Client: The target is a DUF1822 family protein from unclassified Richelia, possibly just one domain of it.

Target sequence: MLETNSEQSQKTSFTIPLGTKAHELARKCSQAVCNTGKDRNKVERVYLNSLAVYAVDFYFKFLGFETELKESNSQDKLMLQFLIEADLPVKNIGRFECISVEENTDNCEISPEVSFDRIGYIIVELSASQREAVILGFTKTYKPSFNLNQLHSVDDLIDYLTDKEEEFAAKNIP

Starting binder: MKEIKKAVRKRVMREGEEEFLYEMAGASEGDIEDIMEEYLELAKELFDELLEEELELEEEDEEEEE

Predicted starting complex, target first:
């Protein structure tokens, strides 16, 4: 066996399993769109985006942030009638958008229908089986199309979340 | 303070990931969500422990500067 200590560092991303609960959530969200008569492409997009939201929700909680998944428009049957969003509010920080991509994707698109109140856009890679998710990174601003090599790192995301948390705390110091 | 929190969170992520991956490697399909919930609690405990440790060290440094 060749000694390759540097190969341990090649595993740079936290893999989030997508089990029964994740897929139940995604199914419920996609069924809400199906019941409104939306086309099959939108139903599938809602399903995949819900998986991405679930993954980011877990990741943020793992880092110690309080998410407000129940306040997400992706969980609101009324909002799903008008806009397909995959947002995740984070208490005292802001609202993010979660975008799913397939493995080996080079470019990403962000729908122009996404509301402008997002403080960031998180890119989530879903495995072909949809059983695993990996957070690739994020952008701070809306871009209709961009190359994934332009993403800020996950370590930068931790810094960004922490900075935003401290900004809120600073405003509310008695 | 925020620099301490940033460092602590990155450490929690790295150390928690190692343990999480080890536990998941042995898990059956039906155990996934239970392990995930367990590790959210463990990550919270680790964060609190490391943050307290770092804050105590910072307080000691300030006393030495007086």
């Amino acid at each position: 066996m060749l000694e390759t200590n540097s190969e341990q560092s090649q595993k740079t991303s936290f893999t989030i399993p997508l089990g029964t609960k994740a897929h139940e959530l995604a199914r419920k969200c996609s069924q809400a769109v199906c019941n409104t008569g939306k086309d099959r492409n939108k139903v599938e997009r809602v399903y995949l985006n819900s998986l991405a939201v679930y993954a980011v929700d877990f990741y943020f909680k793992f880092l110690g942030f309080e998410t407000e998944l129940k306040e997400s428009n992706s969980q609101d049957k009324l909002m799903l009638q008008f806009l397909i969003e995959a947002d995740l509010p984070v208490k005292n920080i802001g609202r993010f958008e979660c975008i799913s991509v397939e493995e080996n994707t080079d470019n990403c698109e962000i729908s122009p229908e996404v509301s402008f109140d997002r403080i960031g856009y998180i890119i989530v890679e879903l495995s072909a089986s949809q059983r695993e998710a990996v957070i690739l990174g994020f952008t701070k601003t809306y871009k209709p199309s961009f190359n994934l090599n332009q993403l800020h790192s996950v370590d930068d995301l931790i810094d960004y979340l922490t900075d935003k948390e401290e900004e809120f705390a600073a405003k509310n110091i008695p | 303070m925020k620099e301490i929190k940033k460092a602590v969170r990155k450490r929690v992520m790295r150390e928690g990931e190692e343990e999480f991956l080890y536990e998941m490697a042995g898990a059956s399909e039906g155990d996934i969500e239970d392990i995930m919930e367990e590790y959210l609690e463990l990550a919270k405990e680790l964060f609190d422990e490391l943050l307290e440790e770092e804050l105590e060290l910072e307080e000691e440094d300030e006393e030495e500067e007086e």

Consultant: Every structure and outcome here is a structural model's prediction, plausible but unconfirmed by measurement.

Client: The first round is L21->K, in the binder's first helix. The leucine has no lasting contact with the target. What happens?

Consultant: The change is predicted to be advantageous, and this becomes the working design. The lysine lies against target S13 and hydrogen-bonds to its backbone, which may explain the gain. Binder M13 also trades target F14 and F62 for V154 and I158.

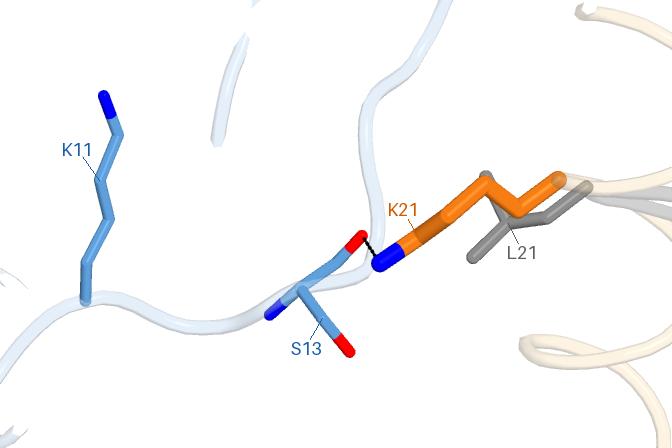
Binder change L21->K near target K11 and S13, with the old side chain gray, the new one orange and target residues blue. Only one of the repeated predictions is pictured each time, with dashes for its possible hydrogen bonds; a bond that most other predictions lack is treated as absent in the text.

Client: What about K10->N? That lysine rests against target D155 and I158 and forms a salt bridge with D159.

Consultant: It ranks lower than the working design. Asparagine only grazes those residues, probably lacking the reach and positive charge that suit this acidic patch.

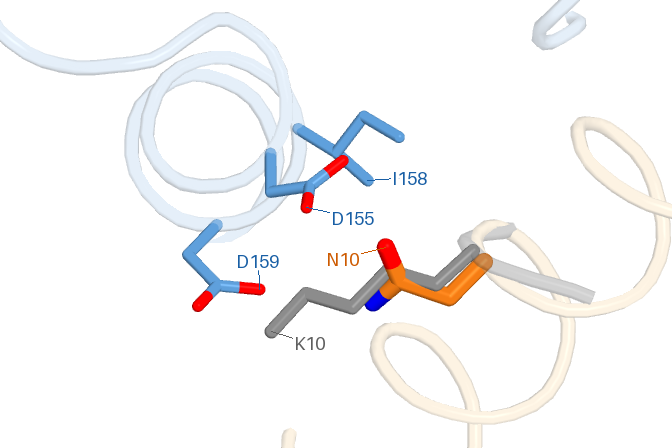
Binder change K10->N beside target D155, I158 and D159.

Client: In the second helix, M36 touches target P17, Y54 and F58. How does M36->A fare?

Consultant: It is predicted to be tolerated, with no clear gain, so methionine stays. Alanine keeps only F58, while binder M13 and R14 pick up target K11. Either the lost packing matters little or such shifts offset it.

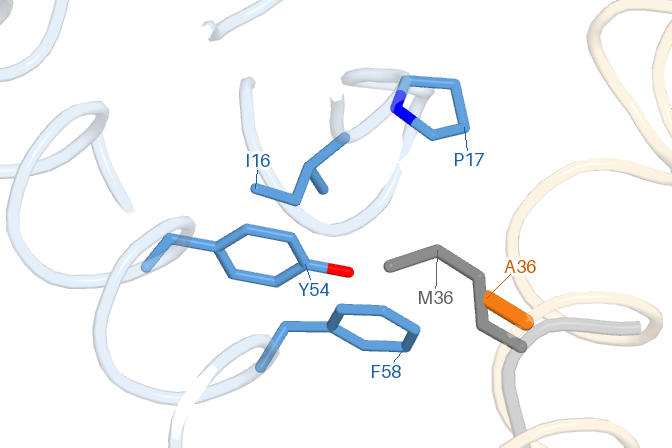
Binder change M36->A with target I16, P17, Y54 and F58.

Client: And K2->Y? The lysine pairs with target D163 and leans against E166.

Consultant: That is a poorer predicted binder. Tyrosine touches target T162 and E166, but the D163 salt bridge goes, as does the one from binder K5 to E166. Ring packing seems a poor substitute for charge pairing here.

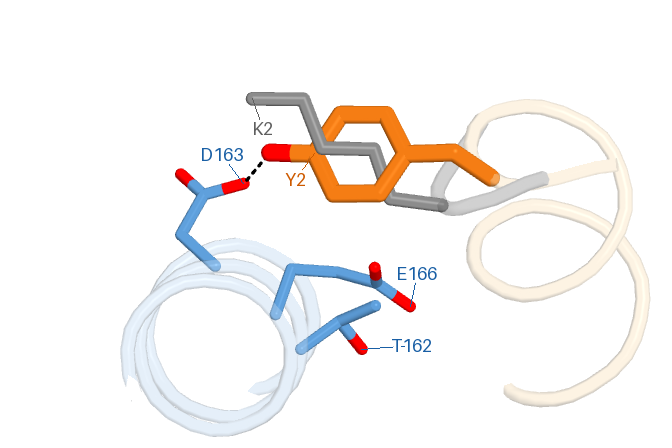
Binder change K2->Y near target T162, D163 and E166.

Client: Next is F20->L, where the binder's ring sits against target F14, P17 and F58.

Consultant: The two rank about level, and phenylalanine stays. Leucine holds only F58, which suggests a smaller hydrophobic side chain can suffice.

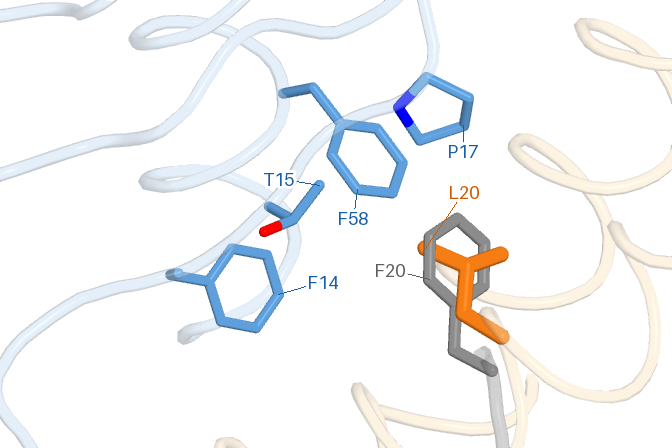
Binder change F20->L among target F14, T15, P17 and F58.

Client: Binder R9 hydrogen-bonds to target T162 and the L63 backbone, lies along F65 and I158, and forms a salt bridge with E165. What does R9->D do?

Consultant: It is predicted to be severely damaging, and the binder can no longer be placed reliably. Aspartate is probably too short for that network, and brings negative charge to an already acidic surface.

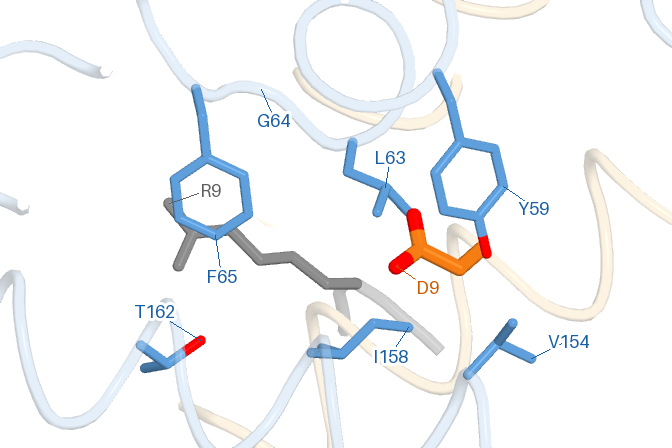
Binder change R9->D, overlaid on the earlier design's pose, with target Y59, L63, G64, F65, V154, I158 and T162.

Client: And R9->H, replacing the same arginine with a ring?

Consultant: It is inferior by the score, though less drastically than aspartate. Histidine keeps the bond to the target's L63 backbone and the contacts with F65 and I158. Losing T162 and E165 is the likely cost.

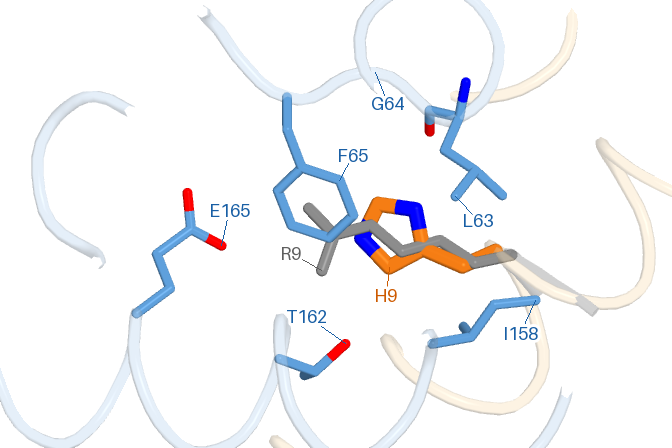
Binder change R9->H with target L63, G64, F65, I158, T162 and E165.

Client: What about K10->F, at the lysine that meets target D155, I158 and D159?

Consultant: We expect a much weaker binder, and no dependable binding arrangement emerges. Like asparagine, phenylalanine cannot form the salt bridge, and a bulky nonpolar ring among aspartates may add a further penalty.

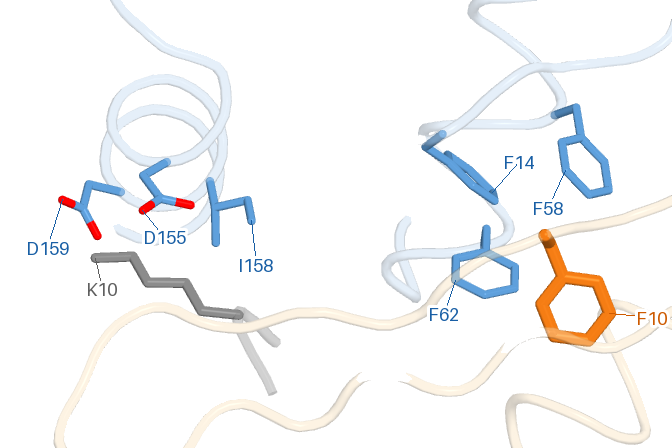
Binder change K10->F, overlaid on the earlier design's pose, with target F14, F58, F62, D155, I158 and D159.

Client: How does R9->N do at the arginine linking target L63, F65, I158, T162 and E165?

Consultant: It ranks far lower. Asparagine touches I158 and hydrogen-bonds to T162, but loses the rest. Set beside histidine, this suggests that reaching the L63 backbone and F65 counts for more than the T162 bond alone.

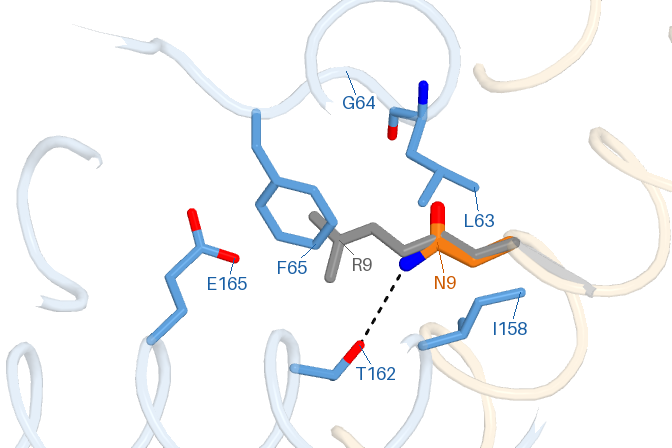
Binder change R9->N with target L63, G64, F65, I158, T162 and E165.

Client: F20->A removes the ring that meets target F14, P17 and F58. What then?

Consultant: The result is a poorer predicted binder. Alanine makes no sustained contact with the target. Since leucine is tolerated, the position appears to need enough hydrophobic bulk to reach F58.

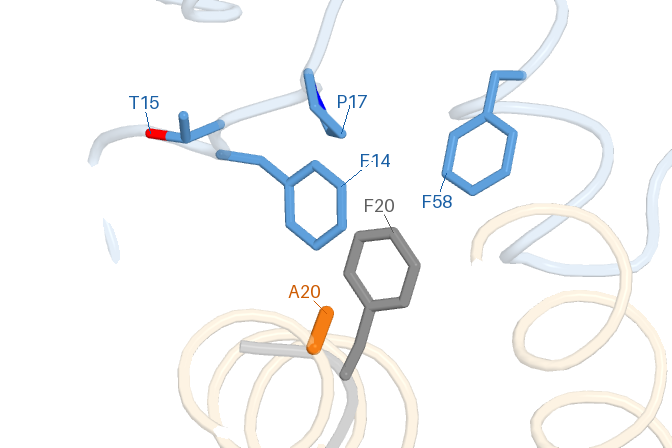
Binder change F20->A among target F14, T15, P17 and F58.

Client: L40, in the binder's second helix, nestles against target F58, K61 and F62. What of L40->S?

Consultant: It is far inferior by the score. Serine merely brushes F58 and F62. Being small and polar, it probably leaves their rings poorly covered.

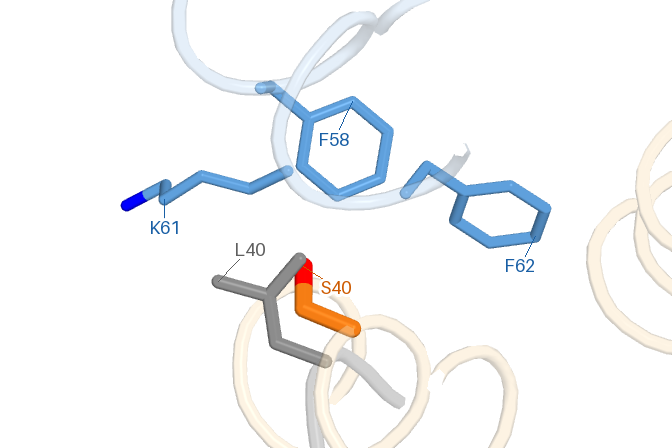
Binder change L40->S beside target F58, K61 and F62.

Client: And L40->Y, putting a larger side chain against those same residues?

Consultant: That ranks lower too, though by less than serine. Tyrosine touches only target K61, and binder F20 loses target F14. Both substitutions loosen the hold on F58 and F62, so leucine's fit seems to matter more than sheer size.

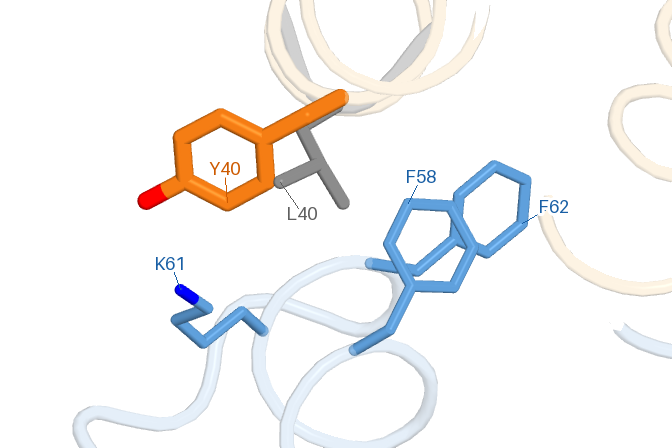
Binder change L40->Y beside target F58, K61 and F62.

Client: What does R9->W do in place of the arginine's packing, hydrogen bonds and bridge to target E165?

Consultant: It is predicted to be highly damaging. Tryptophan rests against target L63 and G64 without any of those polar bonds. Bulk apparently cannot replace a flexible chain with a charged, hydrogen-bonding tip.

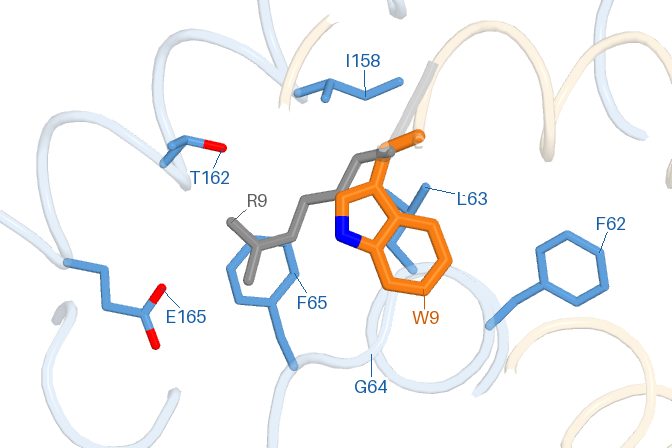
Binder change R9->W with target F62, L63, G64, F65, I158, T162 and E165.

Client: Binder K6 runs along target D159 and T162 and forms a salt bridge with D163. How about K6->I?

Consultant: It is expected to be a far weaker binder, with no trustworthy placement on the target. The likely cause is a nonpolar side chain facing aspartates that had a positive partner.

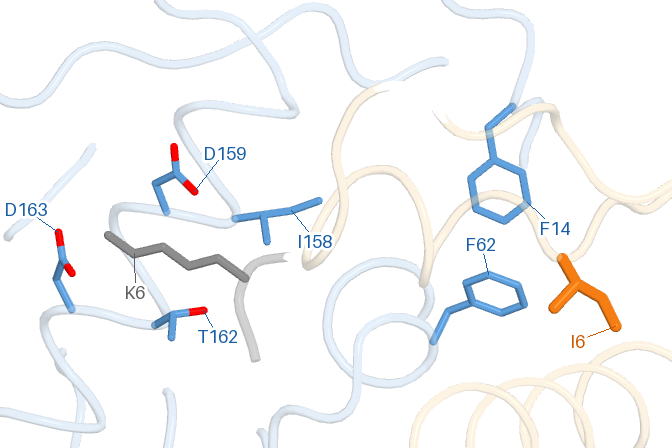
Binder change K6->I, overlaid on the earlier design's pose, with target F14, F62, I158, D159, T162 and D163.

Client: Now M24->G. The binder's methionine touches only target P17.

Consultant: This ranks far lower, and how it would sit on the target is uncertain. That contact alone hardly explains so large a drop. Glycine's flexibility may also unsettle the binder's first helix.

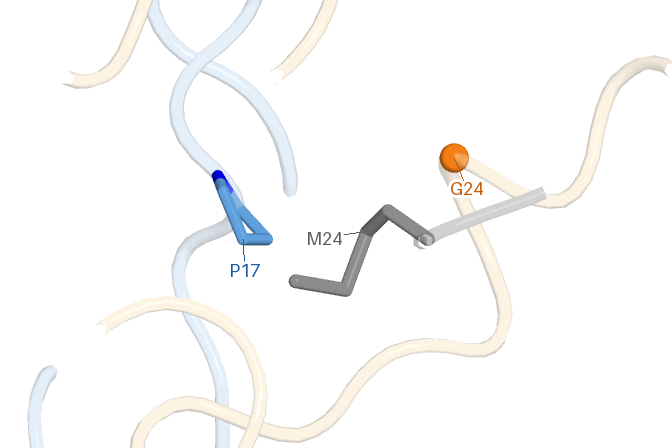
Binder change M24->G, overlaid on the earlier design's pose, with target P17.

Client: And K6->L, at the lysine beside target D159, T162 and D163?

Consultant: It is a much poorer predicted binder, again without a reliable placement. Leucine suits helices better than isoleucine does, so their shared result points toward the lost charge.

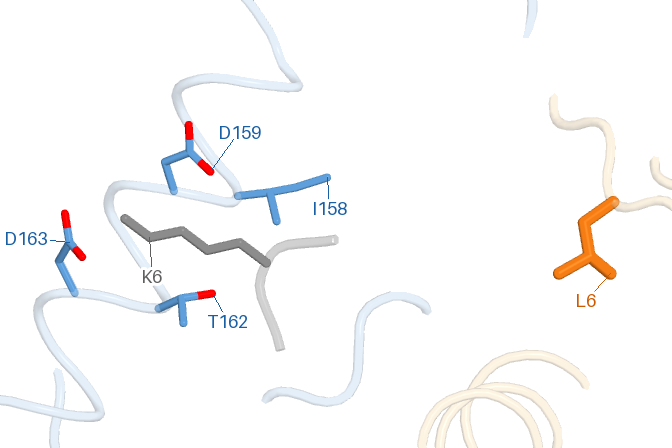
Binder change K6->L, overlaid on the earlier design's pose, with target I158, D159, T162 and D163.

Client: Binder E33 touches target K21 and hydrogen-bonds to the backbone of target T20 and K21. What about E33->Y?

Consultant: It is inferior by the score. Tyrosine still touches target K21 but loses the backbone bonds. A carboxylate is well suited to accepting hydrogen bonds from backbone amides, which may explain the difference.

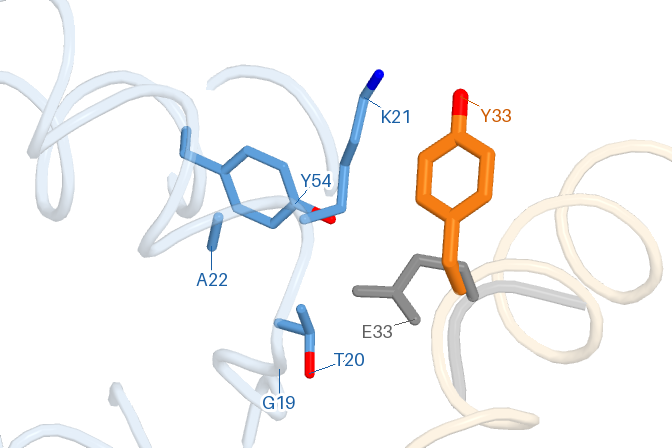
Binder change E33->Y near target G19, T20, K21, A22 and Y54.

Client: What happens with G16->L? This glycine in the binder's first helix only skims target F62.

Consultant: It is expected to be a stronger binder and becomes the working design. Leucine settles against F62, while binder M13 returns from target V154 and I158 to F14 and F62. Better coverage of the F62 ring is a likely reason, and replacing glycine may also steady the helix.

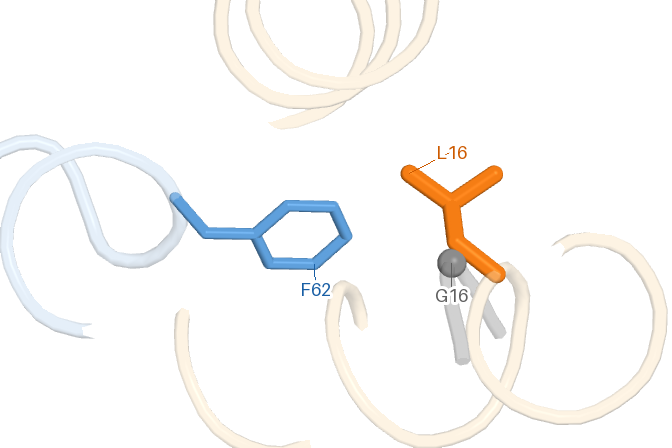
Binder change G16->L beside target F62.

Client: Which design is best overall?

Consultant: The one carrying L21->K and G16->L. It ranks far higher than the start, and its interface is predicted with confidence. Binder K21 no longer shows a steady contact with target S13, however, so the reason for its benefit remains uncertain.

Its sequence is: MKEIKKAVRKRVMRELEEEFKYEMAGASEGDIEDIMEEYLELAKELFDELLEEELELEEEDEEEEE

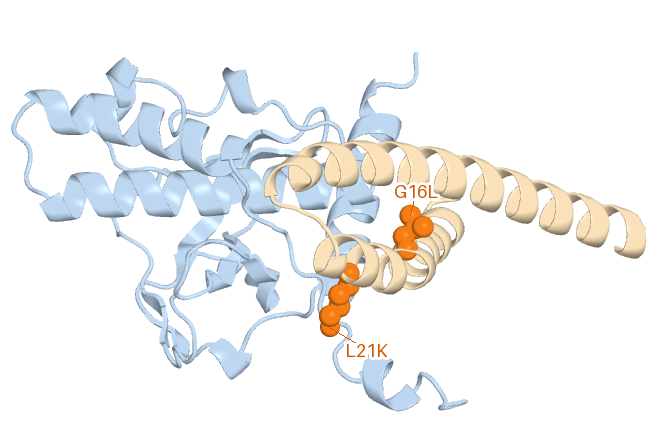
The whole final complex, with the target pale blue, the binder pale orange and side chains that differ from the start as orange spheres.

Client: So what does this target want from a binder?

Consultant: The predictions favor long, positively charged side chains facing the target's acidic stretch from D155 to E166: binder K2, K6, R9 and K10. Arginine at 9 combines a salt bridge, hydrogen bonds and packing, and every replacement tried ranks lower.

They also favor well-fitted hydrophobic residues over target F14, P17, F58 and F62. On the binder, that means leucine at 16 and 40, phenylalanine or leucine at 20, and methionine at 24, while M36 tolerates alanine. Binder M13 touches this patch too, but is untested. At the edges, the binder does best with glutamate at 33, bonding to the target's backbone, and lysine at 21.

The things to avoid are neutral or acidic replacements for the positive residues along the acidic stretch, alanine at 20, serine or tyrosine at 40, tyrosine at 33, and glycine at 16 or 24.